The starting design is a 66-residue minibinder whose three helices all lie against its target, a GINS subunit domain-containing protein from a Thermoprotei archaeon. The structures described here, and every judgment about binding, come from computation rather than measurement.

Target sequence: MFKEMLKILIDSSRGELLTLPVKIRSLEDMVVDSQGTYELRKDVETELPRWLAYMLARKGKVELSEDEKVDVEKLANLEYLEALTITKPSQLQEIPQDFYLKAGIMLKNLETLLKIKPTSEIIEEYRNLETHLRGFMRSRIKKILVLSLVTEEPKEALARMTPEEKVLYWAIRDIVRVWVKETIGLEY

Starting binder: NEENEELVKELFEAYEKVIKNDDDDDDDDQIAAYERFYEILPELKKSLSEYELQRMLYFYWLRNYG

This is the structural model for those sequences.
Amino acid sequence: MFKEMLKILIDSSRGELLTLPVKIRSLEDMVVDSQGTYELRKDVETELPRWLAYMLARKGKVELSEDEKVDVEKLANLEYLEALTITKPSQLQEIPQDFYLKAGIMLKNLETLLKIKPTSEIIEEYRNLETHLRGFMRSRIKKILVLSLVTEEPKEALARMTPEEKVLYWAIRDIVRVWVKETIGLEY
Amino acid sequence: NEENEELVKELFEAYEKVIKNDDDDDDDDQIAAYERFYEILPELKKSLSEYELQRMLYFYWLRNYG
């Protein structure tokens, strides 16, 4: 129940990111009717709206370009820098607006590869990505939660948040406001 | 406003079809649902800030699913 609500909020926040074109390589010949007809040829590179590219990639019908991946070395550096400023929640590292979108699809693609061909290389790639993502997100989430408690809207920090992070920020801010009002009758 | 509330209803209806068909082999139905979802979102964003839209979606969900 709560999961379904949060999911539509996150997916709605991603609307502009998911309508942009991205490169794919088709794994099979197919015709896709979507606001026009896409005629896809096996092993031929083309562009699709990102939502369609991700849908077909989940079904194993296309491969996403390397541009849809997170650079794990850059992620490890981001993890380190985000943790260094853990006591300064307004100091968010600048990350791409599609950071979590790419990270999520990359994890799902690696999970699929692990089911098909669990080589030691794929296992290590998945573990490395997962470990750094968890570390980065732990620091990032802590900062967002602290910012949600501040009365004044942190405009510069908000500008550095991704769409998904803003969903979290406003949800927590609203919960706190309701909690204070219901607990002691004051506007927070 | 009343137009935005109807659009939110249609957005949730499209979204339900997106998630209902996620495991289905019928790509055409899933594609149509995604297309409707991404047609509605820009219309809502013409009159609503990101925060206003989030609140509208949350309260609609509470009334109809919560």

Binder helix 1 rests on the target's K7, I8 and D11. Helix 2 covers the target's W51 and M55, reaching S34 and Q35 on one side and S12 on the other. Helix 3 runs from the target's N-terminal residues to K166, W170 and D174. Every replacement is in the binder, and each variant is compared with the template, the best design up to that point.

Y34H+Y38F is predicted to be advantageous and becomes the template. On helix 2, H34 keeps the tyrosine's contact with the target's W51 but gives up M55 and a hydrogen bond to R58. F38 lies against the same target residues as before: G15, L18, T19 and W51. That largely nonpolar patch may have little use for a hydroxyl, but the contacts do not explain the gain.

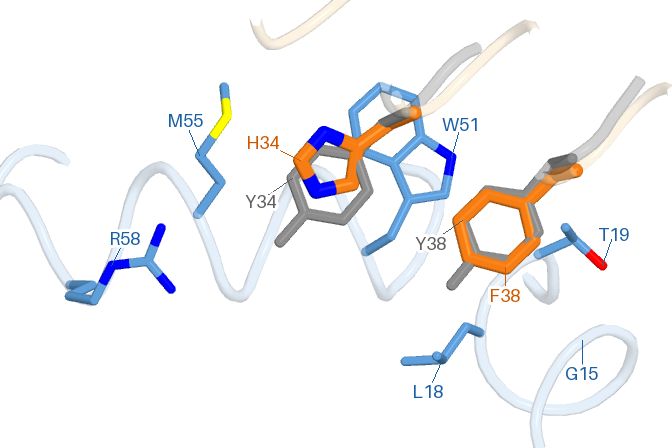
Y38F and Y34H, old side chains in gray and new in orange, with the target's G15, L18, T19, W51, M55 and R58 in blue. These views use one predicted model apiece and draw its polar contacts as dashes; the text goes by what most predictions agree on, which may be fewer bonds.

F12Y+E35Q+L41Q+K45F gives a large predicted loss. Surprisingly little moves: Y12 still meets the target's I8, the new glutamine at 35 keeps the hydrogen bonds to the target's S34 and Q35, and Q41 stays on S12. F45 finds no lasting partner, where lysine only grazed the target's E16. Polar groups at the formerly hydrophobic 12 and 41 could be costly, though the contacts reveal no clear cause.

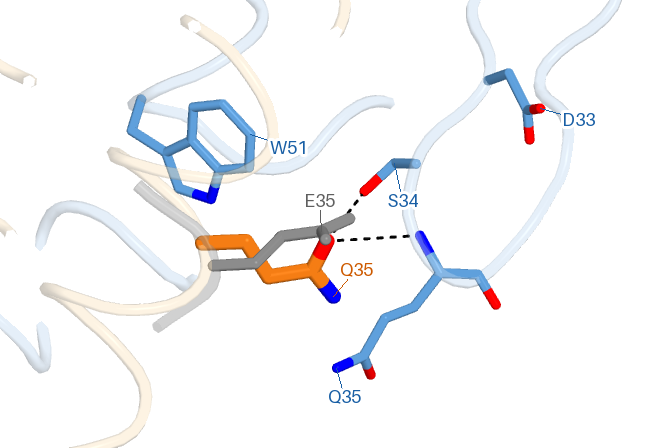
E35Q beside the target's D33, S34, Q35 and W51.

N21H+W61Y is predicted to be tolerated, and the template stays. Position 21 makes no stable contact with either side chain. On helix 3, Y61 covers the target's M1 and M5 as tryptophan does, adding contact with E4 and a hydrogen bond to the M1 backbone. A smaller aromatic ring seems adequate here.

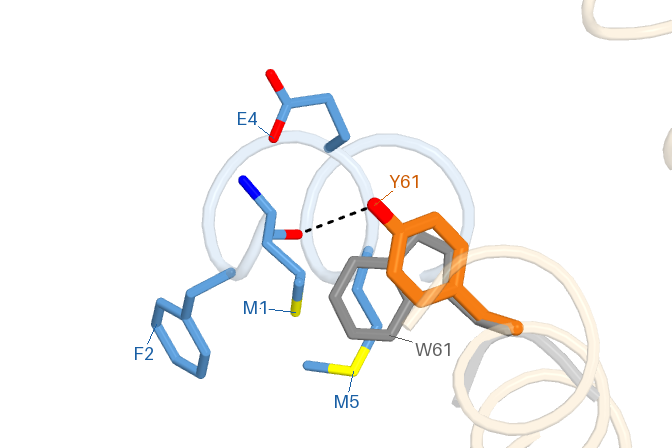
W61Y with the target's M1, F2, E4 and M5.

The calculation is indifferent to H34W+Y51N, which is not kept. W34, like histidine, leans on the target's W51. The binder's N51 still touches the target's W170 but loses the tyrosine's packing and hydrogen bond with D174. Either that bond is dispensable or gains elsewhere offset it, including a salt bridge from binder D22 to target R58.

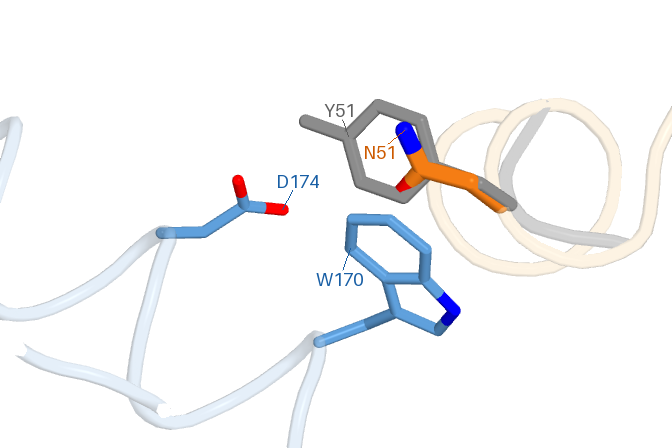
Y51N next to the target's W170 and D174.

Y15F+Q30M+E39R+L41S is strongly disfavored by the calculation. Without its hydroxyl, F15 remains on the target's K7 and I8 but loses hydrogen bonds to D11 and the K7 backbone. M30 leaves the target's M55, and R39 drops the glutamate's hydrogen bond to the target's Q35. S41 gains one to the backbone of target S12. The loss of D11 bonding is a plausible contributor, but it is not isolated.

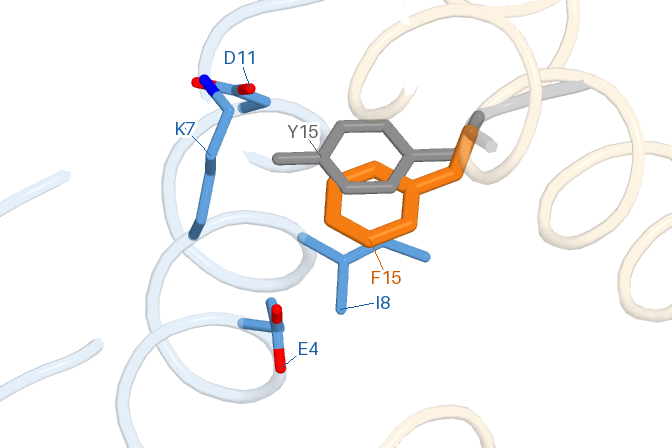
Y15F against the target's E4, K7, I8 and D11.

K45Q+E50V is predicted to be severely damaging. Position 45 merely trades a glancing contact with the target's E16 for one with S12. On helix 3, however, E50 forms a salt bridge with the target's K166 and lies against W170, and the short, uncharged valine does neither. I would infer that position 50 accounts for most of the loss.

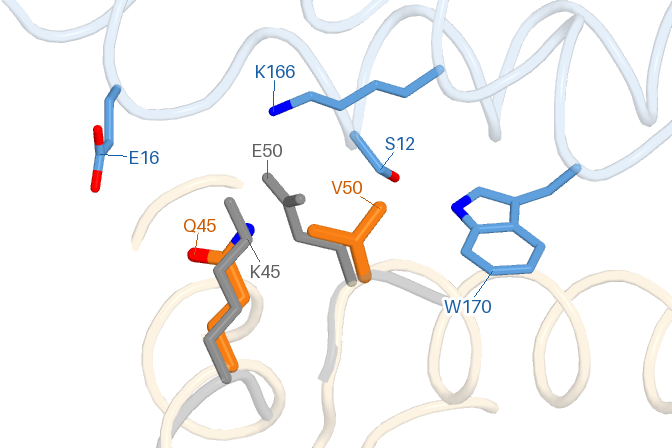
E50V and K45Q with the target's S12, E16, K166 and W170.

A large predicted loss also follows I19L+I31V+E35G+E39L. The smaller V31 keeps the target's S34 and W51 and picks up V32, but no longer reaches L52 or M55. G35 loses the hydrogen bonds to the target's S34 and Q35, and glycine tends to destabilize a helix. L39 replaces a hydrogen bond to the target's Q35 with simple packing, while L19 settles against its E4 and K7. The weakened hold of helix 2 probably outweighs the added contact on helix 1.

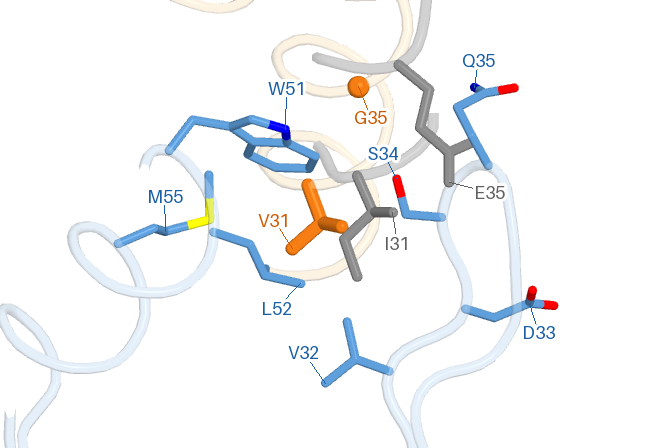
I31V and E35G among the target's V32, S34, Q35, W51, L52 and M55.

The calculation heavily disfavors F38Q+Q54W. Q38 retains only the target's T19, abandoning G15, L18 and W51. W54 keeps the target's L9, V167 and W170 and adds A171, but loses the glutamine's hydrogen bond to the V167 backbone. The neighboring binder Y51 also comes away from the target's D174. A polar group on a nonpolar patch and a bulky ring at a hydrogen-bonding site could each be responsible.

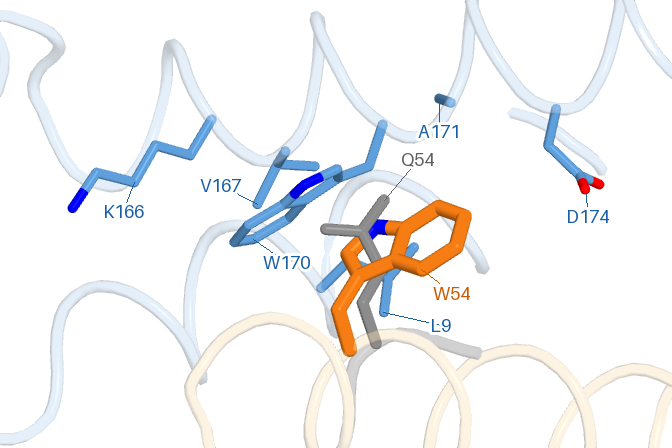
Q54W with the target's L9, K166, V167, W170, A171 and D174.

Y15W+F38Y is predicted to be neutral and leaves the template in place. W15 loses the bond to the target's K7 backbone, but still covers K7, I8 and D11, extends to E4, and hydrogen bonds to D11. Unlike phenylalanine, tryptophan has a donor for that carboxylate. Restoring Y38 leaves that position's contacts unchanged, suggesting that either ring fits.

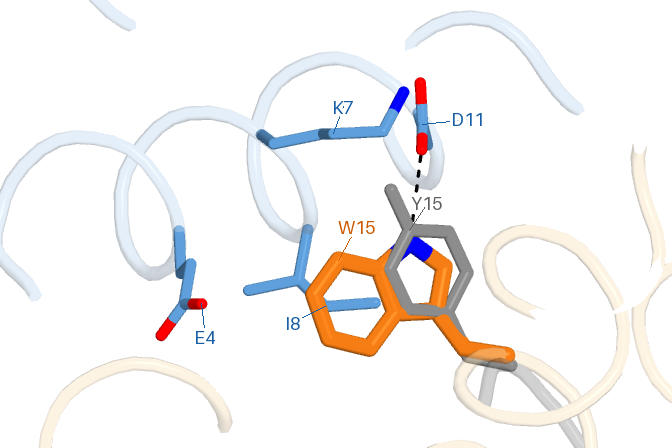
Y15W near the target's E4, K7, I8 and D11.

F12V+W61I brings a predicted loss. V12 still touches the target's I8, with a smaller side chain. I61 holds the target's M5 but loses M1, which binder Y65 now meets instead. Both replacements exchange a broad ring for a small branched group, so reduced hydrophobic coverage is a reasonable explanation.

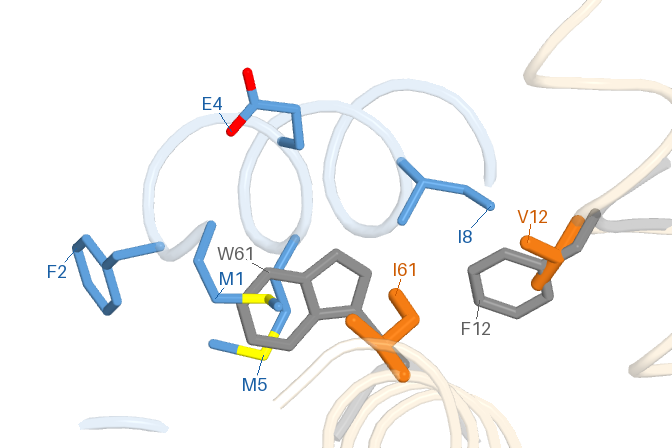
W61I and F12V with the target's M1, F2, E4, M5 and I8.

E39A+W61Y is predicted to be tolerated, without displacing the template. A39 cannot make the glutamate's hydrogen bond to the target's Q35, which therefore looks expendable. Y61 again bonds to the backbone of the target's M1, with its ring against E4 and M5, supporting tyrosine as a substitute for tryptophan.

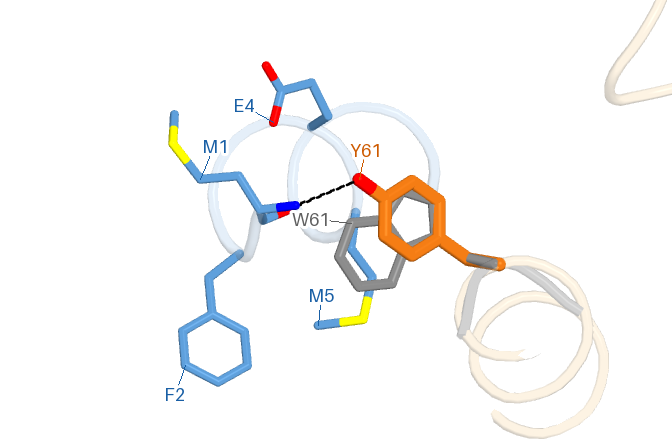
W61Y alongside the target's M1, F2, E4 and M5.

For I31L+F37S, the predicted loss is large. L31 keeps the target's W51 and M55 but loses S34 and L52, so even an isomer fits differently. S37 makes no lasting contact where phenylalanine covered the target's D11 and S12. The disturbance seems to spread: binder Y15 loses its bond to target D11, and binder Y51 its bond to target D174.

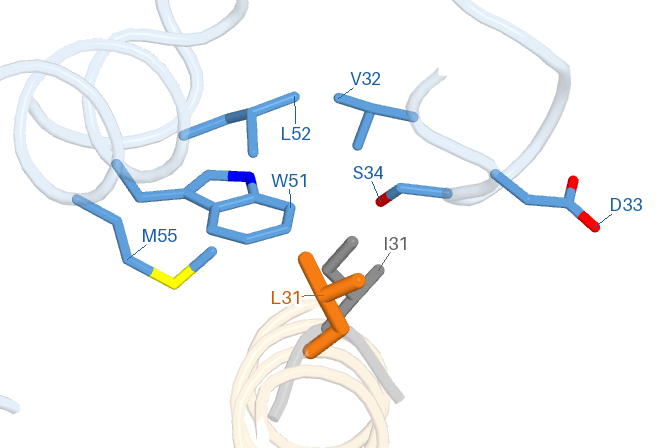
I31L among the target's V32, S34, W51, L52 and M55.

Y15F+E35N+L41S+Y51M is predicted to be very damaging. The calculation cannot place this binder with confidence, so there are no new contacts to interpret. In the template, these positions hydrogen bond to the target's D11, S34, Q35 and D174 and touch S12. Y15F and L41S also occur together in an earlier large loss, which casts suspicion on them without separating their effects.

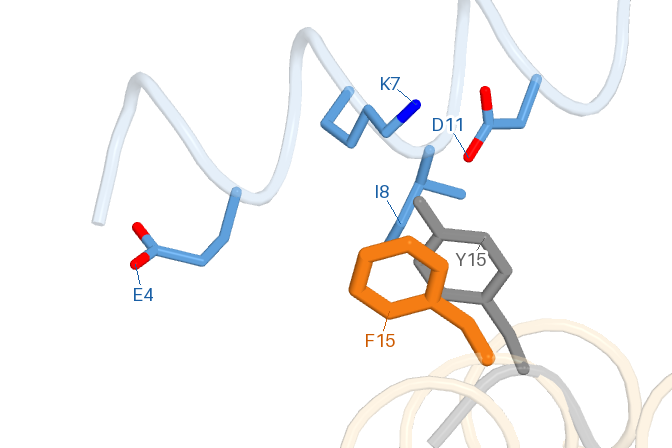
Y15F with the target's E4, K7, I8 and D11.

Y15H+D27I+E35D+F37Y yields a predicted gain and is carried forward as the template. H15 loses the bond to the target's K7 backbone but preserves the one to D11. I27 gives up salt bridges to the target's K59 and K61 and packs against K59 instead. The shorter D35 leaves the target's W51 while still bonding to S34 and Q35. Y37 stays on the target's D11 and adds hydrogen bonds to both the side chain and backbone of S12. That new polar anchoring is an attractive explanation, though the credit belongs to the set.

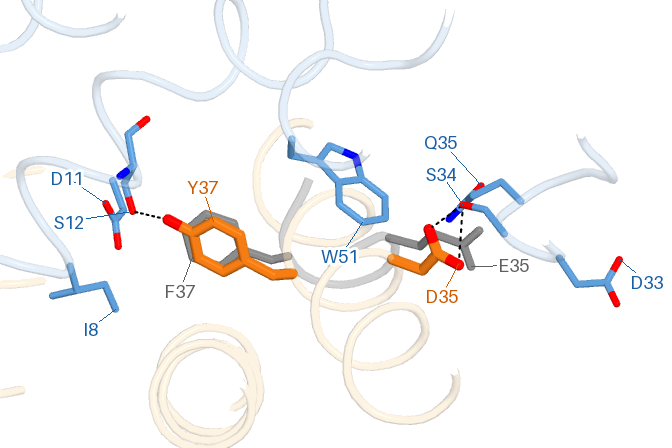
E35D and F37Y with the target's D11, S12, S34, Q35 and W51.

D22A+Y51R makes no appreciable predicted difference and is not adopted. A22 loses the salt bridge to the target's R58. The binder's R51 stays against the target's W170 and turns the tyrosine's hydrogen bond to D174 into a salt bridge. The two changes may cancel, or both sites may simply be permissive.

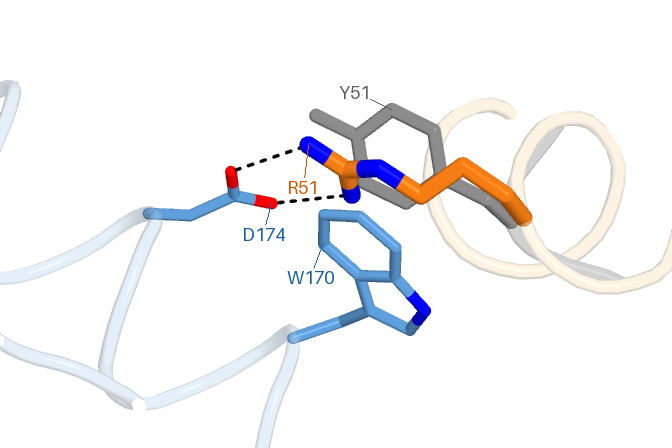
Y51R beside the target's W170 and D174.

I31K+D35W+Y37T+W61G is strongly disfavored by the calculation, and the binder shifts on its target. K31 moves from the target's S34 and L52 to W51, while W35 loses the bonds to S34 and Q35. T37 exchanges the target's D11 and S12 for G15. G61 only brushes the target's M5, where tryptophan covered M1, F2 and M5. Removing so many anchors together probably lets the binder slide.

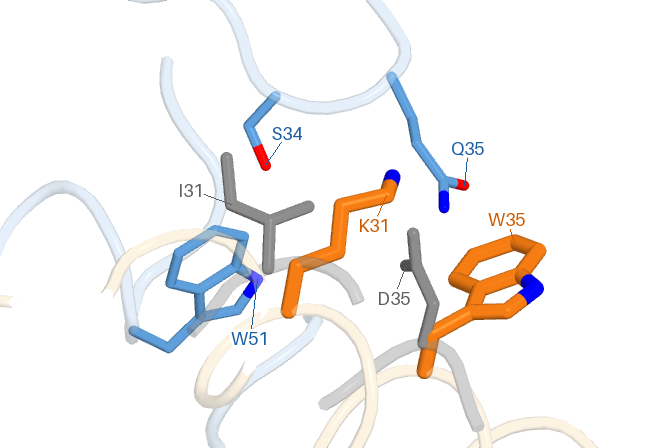
I31K and D35W with the target's S34, Q35 and W51, the old binder superimposed on the new pose.

The best design is Y15H+D27I+Y34H+E35D+F37Y+Y38F, a predicted gain over the start with a confidently modelled interface.

Final binder: NEENEELVKELFEAHEKVIKNDDDDDIDDQIAAHDRYFEILPELKKSLSEYELQRMLYFYWLRNYG

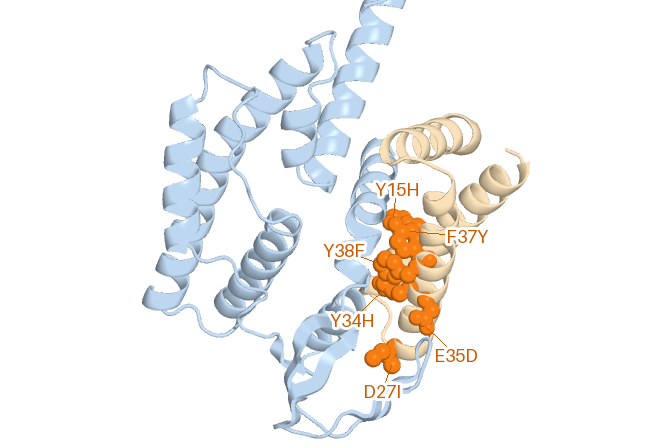
The whole final complex, with the target pale blue, the binder pale orange and the replaced side chains as orange spheres.

Since replacements always come in groups, what this target wants remains an inference. On helix 1, the predictions favor phenylalanine at 12 against the target's I8, and a ring at 15 that can hydrogen bond to the target's D11. On helix 2, they favor isoleucine at 31 against the target's L52, an acidic residue at 35 for its S34 and Q35, tyrosine at 37 and leucine at 41 over its S12, and an aromatic at 38 on its L18 and W51. On helix 3, they favor glutamate at 50 for the target's K166, glutamine at 54 for its V167 backbone, and tryptophan or tyrosine at 61 over its M1 and M5.

Binder positions 21, 22, 34, 39 and 51 appear more forgiving, and the charge at 27 can be given up. The predictions argue against removing the hydrogen-bond donor at 15, replacing the rings at 12, 37, 38 or 61 with nonaromatic side chains, reshaping 31, making 41 polar, or losing the charge at 50.